The target is L-rhamnose mutarotase from Pseudomonadota.

Target sequence: MTHRHCFALDLIDQSQAVEAYEAWHRPGKTPAEVITFFRNQGVEDLQIFRAGNRLFMILDLCDEVSAEDFANAGNGAGVMKAWEDKMSAYQQPIVFGSVASQTPSQSWVVMSELFNFKGHL

Starting nanobody, numbered sequentially like the target: EVQLVESGGGLVQPGGSLRLSCVGSGRISYAYELGWYRQAPGQEPEFLARIGFLFGTYYADSVKGRFTISRDLAKSTVYLQMDYLKPEDTAVYYCNAINYQELEEAWGQGTQVTVSS

Predicted starting complex, target first:
């Protein structure tokens, strides 16, 4: 049973977009209803890291909530749709050379775990 | 490799509604981005709608407000609700799934939608 999920995404590589995105994620700036939604859906912690225009998200869900449950809970939800619509203005897809899709996708990409130190203990 | 099968197409009068379904032969995990495209004869494929992991839905301007994408991961199914259909919506509709973890992209065979009086 996995508890932690990791995702990647890019920001539009312009300083204005990067700064605006960071500003929305500072304490007190993310809308309270978004924070409440996460708590109600079993989010134990959620962190977003940045290097340049690359984002890295770590999502910790409680043991009773699968990533599928969490994803389904937000499907079309008004609060999360409004937040994601706002954030999409600053985001851009990560380019993968072998997938040639032309869709305007700004979705977080689910990452595979390659190495887990605890699995070797 | 996942296989996608569309259904729900058909003949409808202008102003009518249709709901398309797309079922995956294997489990469509939450790692897939799911979308809908259409292609009319002699035209390039047109993006319509896409749904990603973190609640994001994206629509082409041509269908925003009329079409709604949704999914049911337990059934490995993605849907396209089409309302207020116009003759210009006549096309073959395709669903698409992209798994960026495995760099895998799949397309359905298409379902015909015809809007005429």
């Amino acid at each position: 049973m996995t508890h932690r999920h990791c995702f990647a995404l890019d920001l539009i590589d312009q300083s204005q977009a990067v700064e605006a995105y960071e500003a929305w994620h500072r304490p007190g700036k993310t809308p309270a209803e978004v924070i409440t939604f996460f708590r109600n859906q079993g989010v134990e912690d959620l962190q977003i890291f940045r290097a340049g225009n690359r984002l890295f998200m770590i999502l910790d869900l409680c043991d009773e909530v699968s990533a599928e449950d969490f994803a389904n809970a937000g499907n079309g939800a008004g609060v999360m749709k409004a937040w994601e619509d706002k954030m999409s203005a600053y985001q851009q897809p990560i380019v993968f050379g072998s997938v040639a899709s032309q869709t305007p996708s700004q979705s977080w990409v689910v990452m595979s775990e390659l190495f887990n130190f605890k699995g070797h203990l | 490799e996942v296989q996608l099968v569309e259904s729900g197409g058909g003949l409808v009068q202008p102003g009518g509604s249709l709901r398309l379904s797309c079922v995956g032969s294997g489990r469509i995990s939450y790692a897939y981005e799911l979308g809908w495209y259409r292609q009319a004869p002699g035209q390039e494929p047109e993006f319509l709608a896409r749904i990603g992991f973190l609640f994001g839905t994206y629509y082409a301007d041509s269908v925003k407000g009329r079409f709604t994408i949704s999914r049911d991961l337990a059934k490995s199914t993605v849907y396209l609700q089409m309302d207020y259909l116009k003759p210009e919506d006549t096309a073959v509709y395709y669903c698409n799934a992209i798994n960026y973890q495995e760099l895998e992209e799949a397309w359905g065979q298409g379902t015909q939608v015809t809007v005429s009086s």

All structures and outcomes here are computed predictions, and none has been tested in the lab.

## Trial 1: Y58H

With Y58H, predicted affinity was essentially unaltered. In the binder's CDR2, tyrosine had rested against target Q106. Histidine kept that contact and added a hydrogen bond to the Q106 backbone, while the binder's Y37 lost touch with target T103. Either ring seemed acceptable beside this loop, and the starting design stayed.

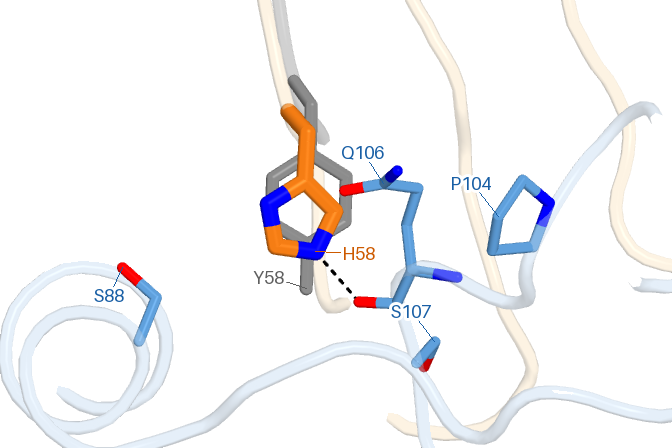
Y58H near target Q106 and S107, with the old side chain in gray, the new one in orange and target residues in blue. Each close-up shows one of several predicted models, with close polar atoms joined by dashes; the text counts only contacts that most of the models share.

## Trial 2: F53V

Given F53V, predicted binding rose. This CDR2 phenylalanine had leaned on target V110. Valine gave up that contact, but its backbone formed a hydrogen bond to target S107, so the smaller side chain may have let the loop settle more comfortably. This became the best design so far.

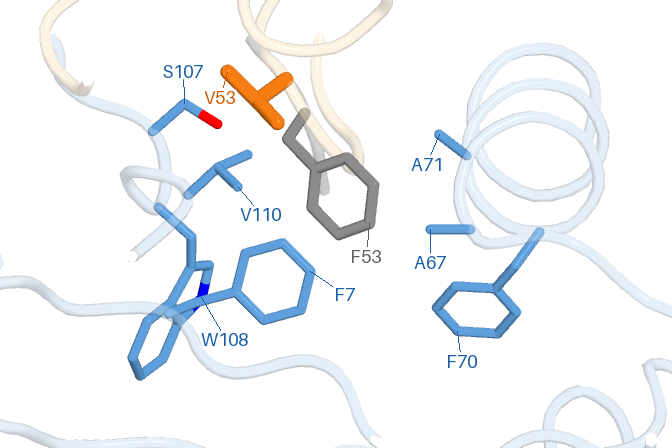
F53V with target F7, S107, W108 and V110.

## Trial 3: Y30E and E105S

Computed affinity after Y30E and E105S stood far below that of the best design so far. The CDR1 tyrosine had covered target F7, A67, E68 and V110. Glutamate lost F7 and V110 and put a negative charge beside the negative E68. In CDR3, E105 had only grazed target V99, and serine found no lasting partner. Lost packing and repulsion at position 30 looked the likelier cause, though neither swap was tried alone.

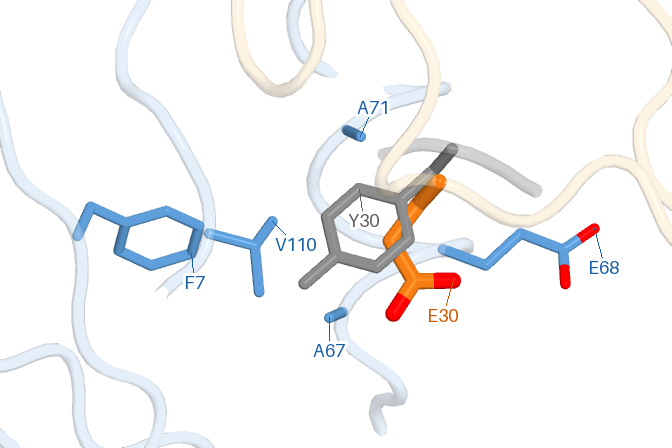
Y30E among target F7, A67, E68 and V110.

## Trial 4: T57S and Y100K

Swapping in T57S and Y100K left a stronger predicted binder. In CDR3, lysine kept the tyrosine's contacts with target F96 and V109, trading a hydrogen bond to target S101 for one to the backbone of target I94. Lysine's long chain can lie along hydrophobic groups while its tip reaches a carbonyl.

In CDR2, serine lost the threonine's backbone hydrogen bond to target K81, but the backbones of binder G52 and F55 gained bonds to target N75. The credit could not be divided, and both swaps joined V53 in the best design so far.

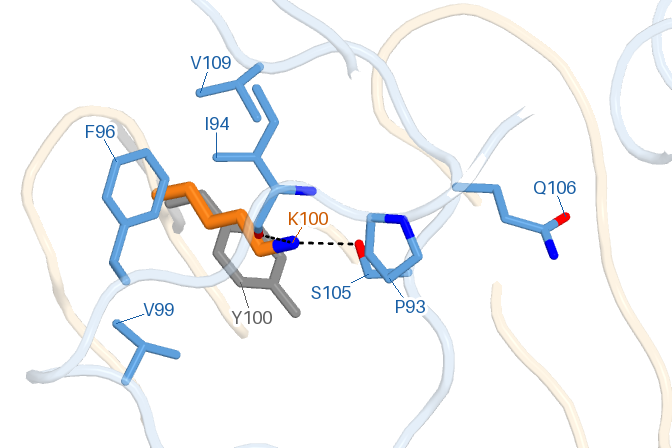
Y100K beside target I94, F96 and V109.

## Trial 5: V53F and K100Y

Reverting with V53F and K100Y badly compromised predicted affinity. Phenylalanine lost the backbone bond to target S107 and now sat against target F7, A67 and A71. Tyrosine touched target F96, V99, S105 and V109 but gave up the bond to I94. Binder G52 and G56 also let go of target N75. The rings may have gained contact at the expense of backbone fit, and both were discarded.

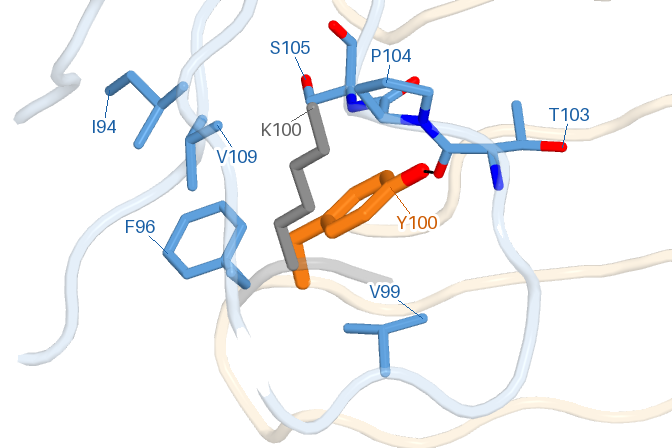
K100Y with target I94, F96, V99, S105 and V109.

## Trial 6: E33H

With E33H, modelled binding dropped. Both side chains at this CDR1 position touched target S107, so the direct contact explained little. Elsewhere, binder F55 lost its bond to target N75, and binder E105 lost its bonds to the backbone of target A100 and S101. Glutamate, which stayed, may have helped position the neighboring loops.

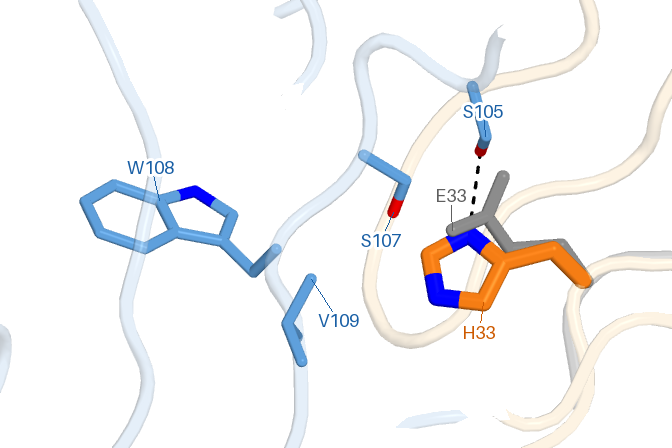
E33H next to target S105 and S107.

## Trial 7: I51V and Y58F

Predicted affinity after I51V and Y58F stood about level with that of the best design so far. Shortening the CDR2 isoleucine loosened its contact with target N75, while phenylalanine sat more firmly against target Q106 than tyrosine had. Binder G52 and F55 lost their backbone bonds to N75, suggesting that these were not indispensable. Neither swap was kept.

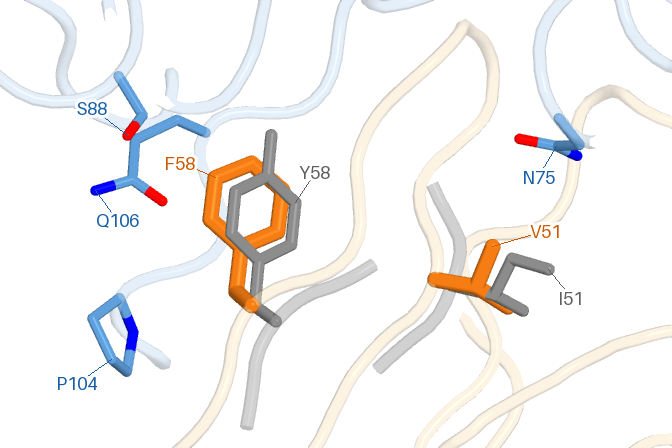
I51V and Y58F with target N75, S88 and Q106.

## Trial 8: L54T

Swapping in L54T made for a much weaker predicted binder. The CDR2 leucine had nestled among target F7, F70, A71 and W108. Threonine kept only W108 from that group and formed a hydrogen bond to target E84. That polar contact apparently could not repay the loss of hydrophobic packing, so leucine remained.

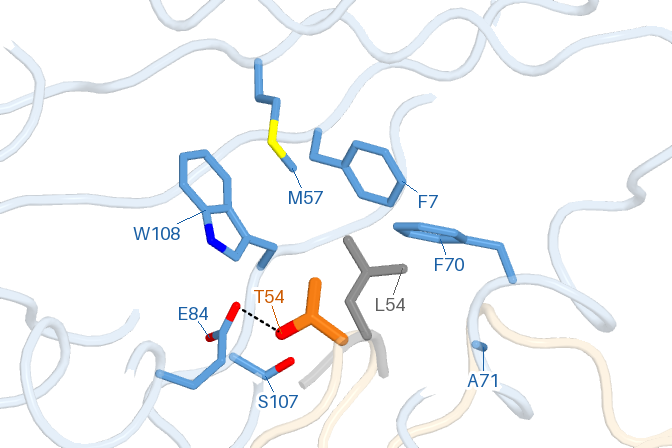
L54T among target F7, F70, A71, E84 and W108.

## Trial 9: F55L

Predicted affinity was compromised by F55L. The CDR2 phenylalanine had spanned target F70, G74, M80, E84 and W108. Leucine lost the aromatic partners F70 and W108, and the loop's backbone bonds to target N75 went too. This site seemed to need the reach of a ring as well as hydrophobicity, and F55 was retained.

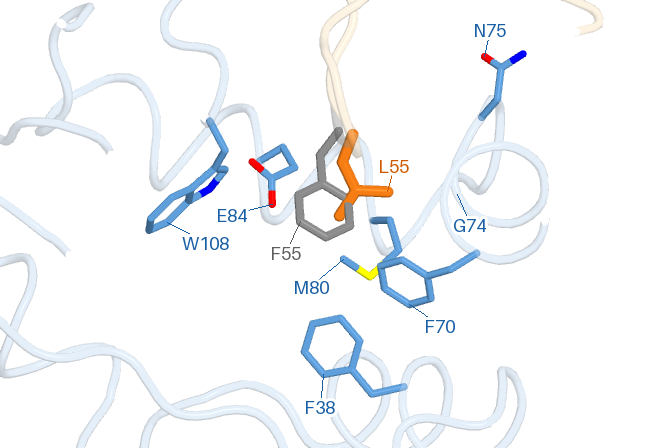
F55L with target F70, N75, M80 and W108.

## Trial 10: R27N and F55L

Given R27N and F55L, computed binding dropped sharply. Leucine again missed target F70 and W108. In CDR1, asparagine abolished the arginine's salt bridge to target E68 and made no stable contact of its own. The pair fared worse than F55L alone, suggesting that the salt bridge mattered, and both swaps were set aside.

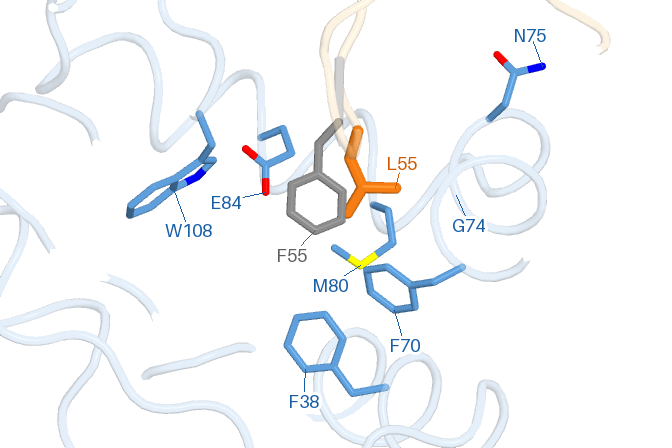
F55L near target F70, G74, M80 and W108.

## Trial 11: V53F and S57T

Modelled affinity after V53F and S57T stood far below that of the best design so far. Threonine, like serine, only brushed target K81. Phenylalanine lost the backbone bond to target S107 and moved against target F7, F70 and A71, while binder L54 lost F7 and binder Y30 lost A71. The ring probably crowded its neighbors, although the pairing left its share uncertain. Neither swap was carried forward.

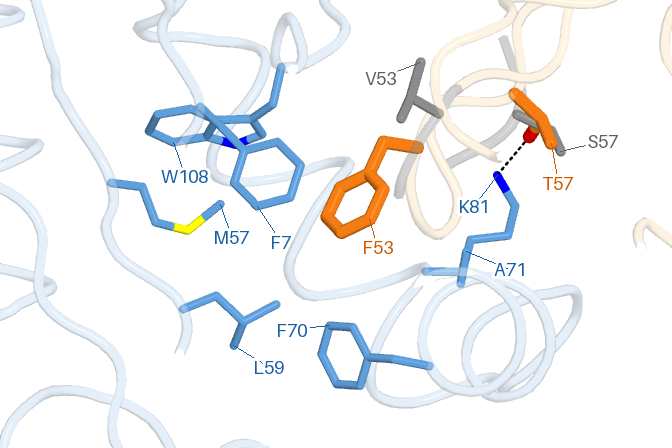
V53F and S57T with target F7, F70, A71 and K81.

## Trial 12: R50K

Swapping in R50K left a binder predicted to be about equally good. The CDR2 arginine had lain against target T103 and S105, and lysine formed hydrogen bonds to T103 and the S105 backbone. Such bonds on a polar loop may do little more than replace those made with water. Arginine stayed.

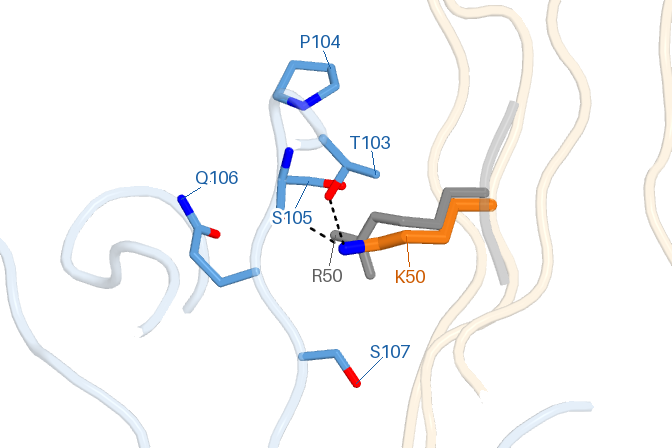
R50K beside target T103 and S105.

## Trial 13: R50E

With R50E, predicted affinity was again largely unaltered. Glutamate kept the contact with target S105 and lost the one with T103. These partners are uncharged, which may explain why reversing the charge mattered so little. The best design so far did not change.

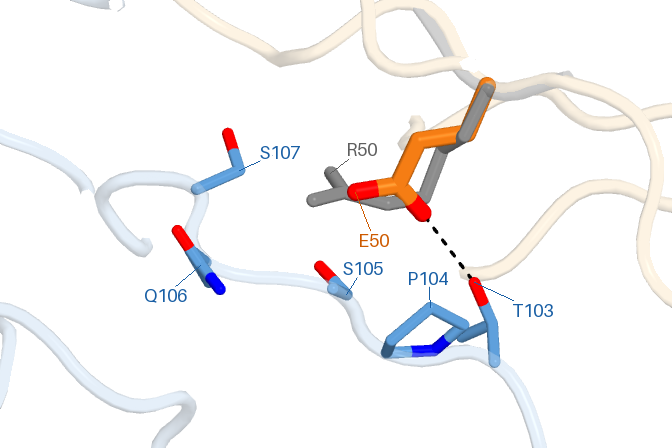
R50E alongside the target loop from T103 to S107.

## Trial 14: L54V

Given L54V, predicted binding fell. Valine still reached target F7 and W108 but missed F70 and A71, and binder E105 lost its hold on target A100 and S101. The cost was smaller than with threonine, a polar residue of similar size. Both length and hydrophobicity therefore appeared to count, and leucine was kept.

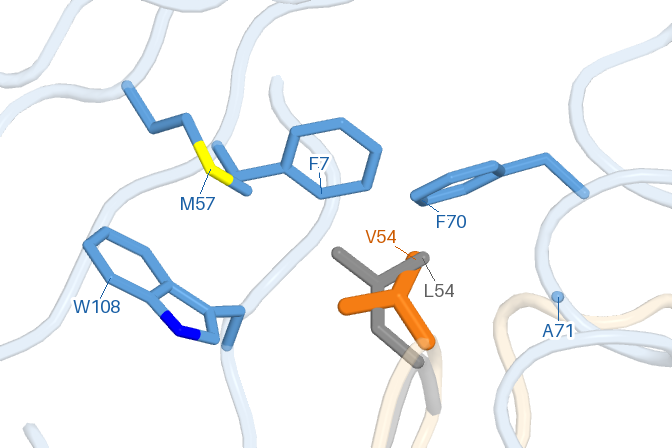
L54V among target F7, F70, A71 and W108.

## Trial 15: G52N and E102R

Computed affinity after G52N and E102R stood roughly level with that of the best design so far. In CDR2, asparagine preserved the glycine's backbone bond to target N75 and added contact with target S107. In CDR3, glutamate had only skimmed target S112, and arginine had no consistent partner, so position 102 probably contributed little. Neither swap was adopted.

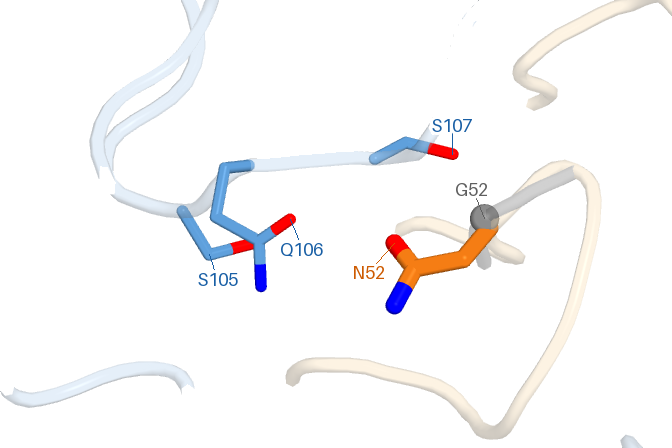
G52N near target S105, Q106 and S107.

## Trial 16: Y30V and G52S

Swapping in Y30V and G52S gave a weaker predicted binder. Valine lost the tyrosine's contacts with target F7 and V110 and scarcely reached A67, E68 and A71. Serine touched target S107 but lacked the glycine's backbone bond to target N75. Losing the broad ring was a plausible cause, though serine could have contributed, and both swaps were dropped.

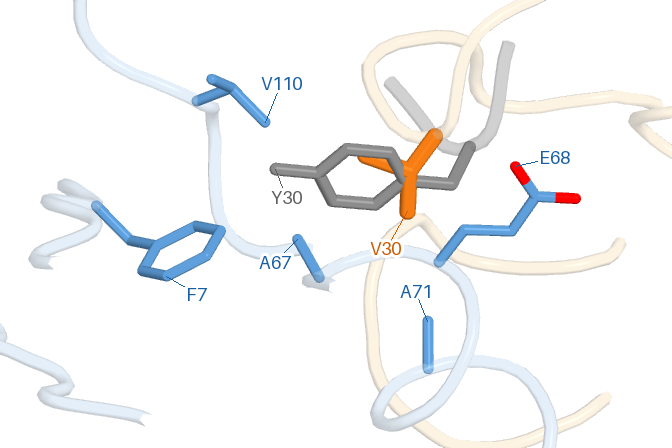
Y30V with target F7, A67, E68, A71 and V110.

## Trial 17: V53F and L103Q

Together, V53F and L103Q severely compromised predicted affinity. Phenylalanine again lost the backbone bond to target S107 and pressed against target F7, L59, F70 and A71, as binder L54 lost F7 and binder Y30 lost A71. In CDR3, polar glutamine made only faint contact with target F96, where leucine had rested. The result fitted crowding at position 53, but the cost of L103Q could not be separated. Neither swap was kept.

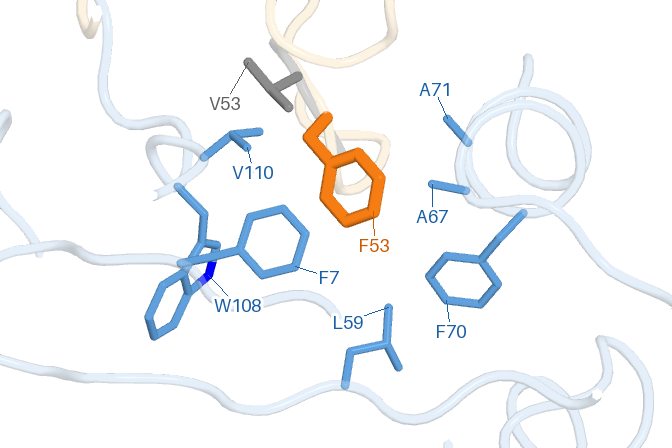
V53F among target F7, L59, F70 and A71.

## The best design

The overall best came from trial 4 and carried F53V, T57S and Y100K. It was predicted to bind far better than the start, with moderate confidence in the modelled interface.

Final sequence: EVQLVESGGGLVQPGGSLRLSCVGSGRISYAYELGWYRQAPGQEPEFLARIGVLFGSYYADSVKGRFTISRDLAKSTVYLQMDYLKPEDTAVYYCNAINKQELEEAWGQGTQVTVSS

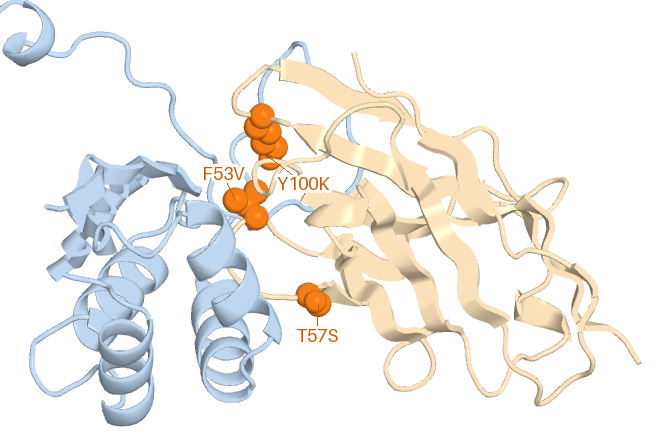
The whole final complex, with the target in pale blue, the binder in pale orange and the changed side chains as orange spheres.

## What this target wants

The predictions favored hydrophobic side chains sized to fit the patch around target F7, F70, A71 and W108. On the binder, that meant leucine at 54, phenylalanine at 55 and a compact valine at 53, whose backbone bonded to target S107. In CDR1, they favored E33 over histidine and, on evidence from paired swaps, a broad tyrosine at 30 and a positive R27 facing target E68. Lysine at 100, lying along target F96 and V109 and reaching the I94 backbone, was favored together with S57.

Binder positions 50 and 58 tolerated the alternatives tried, as did 51, 52 and 102 in some pairings. The models argued against a bulky ring at 53, a shorter or polar residue at 54, loss of the ring at 30 or 55, and negative charge beside target E68. An added hydrogen bond was not enough to raise predicted affinity, least of all when it cost hydrophobic packing.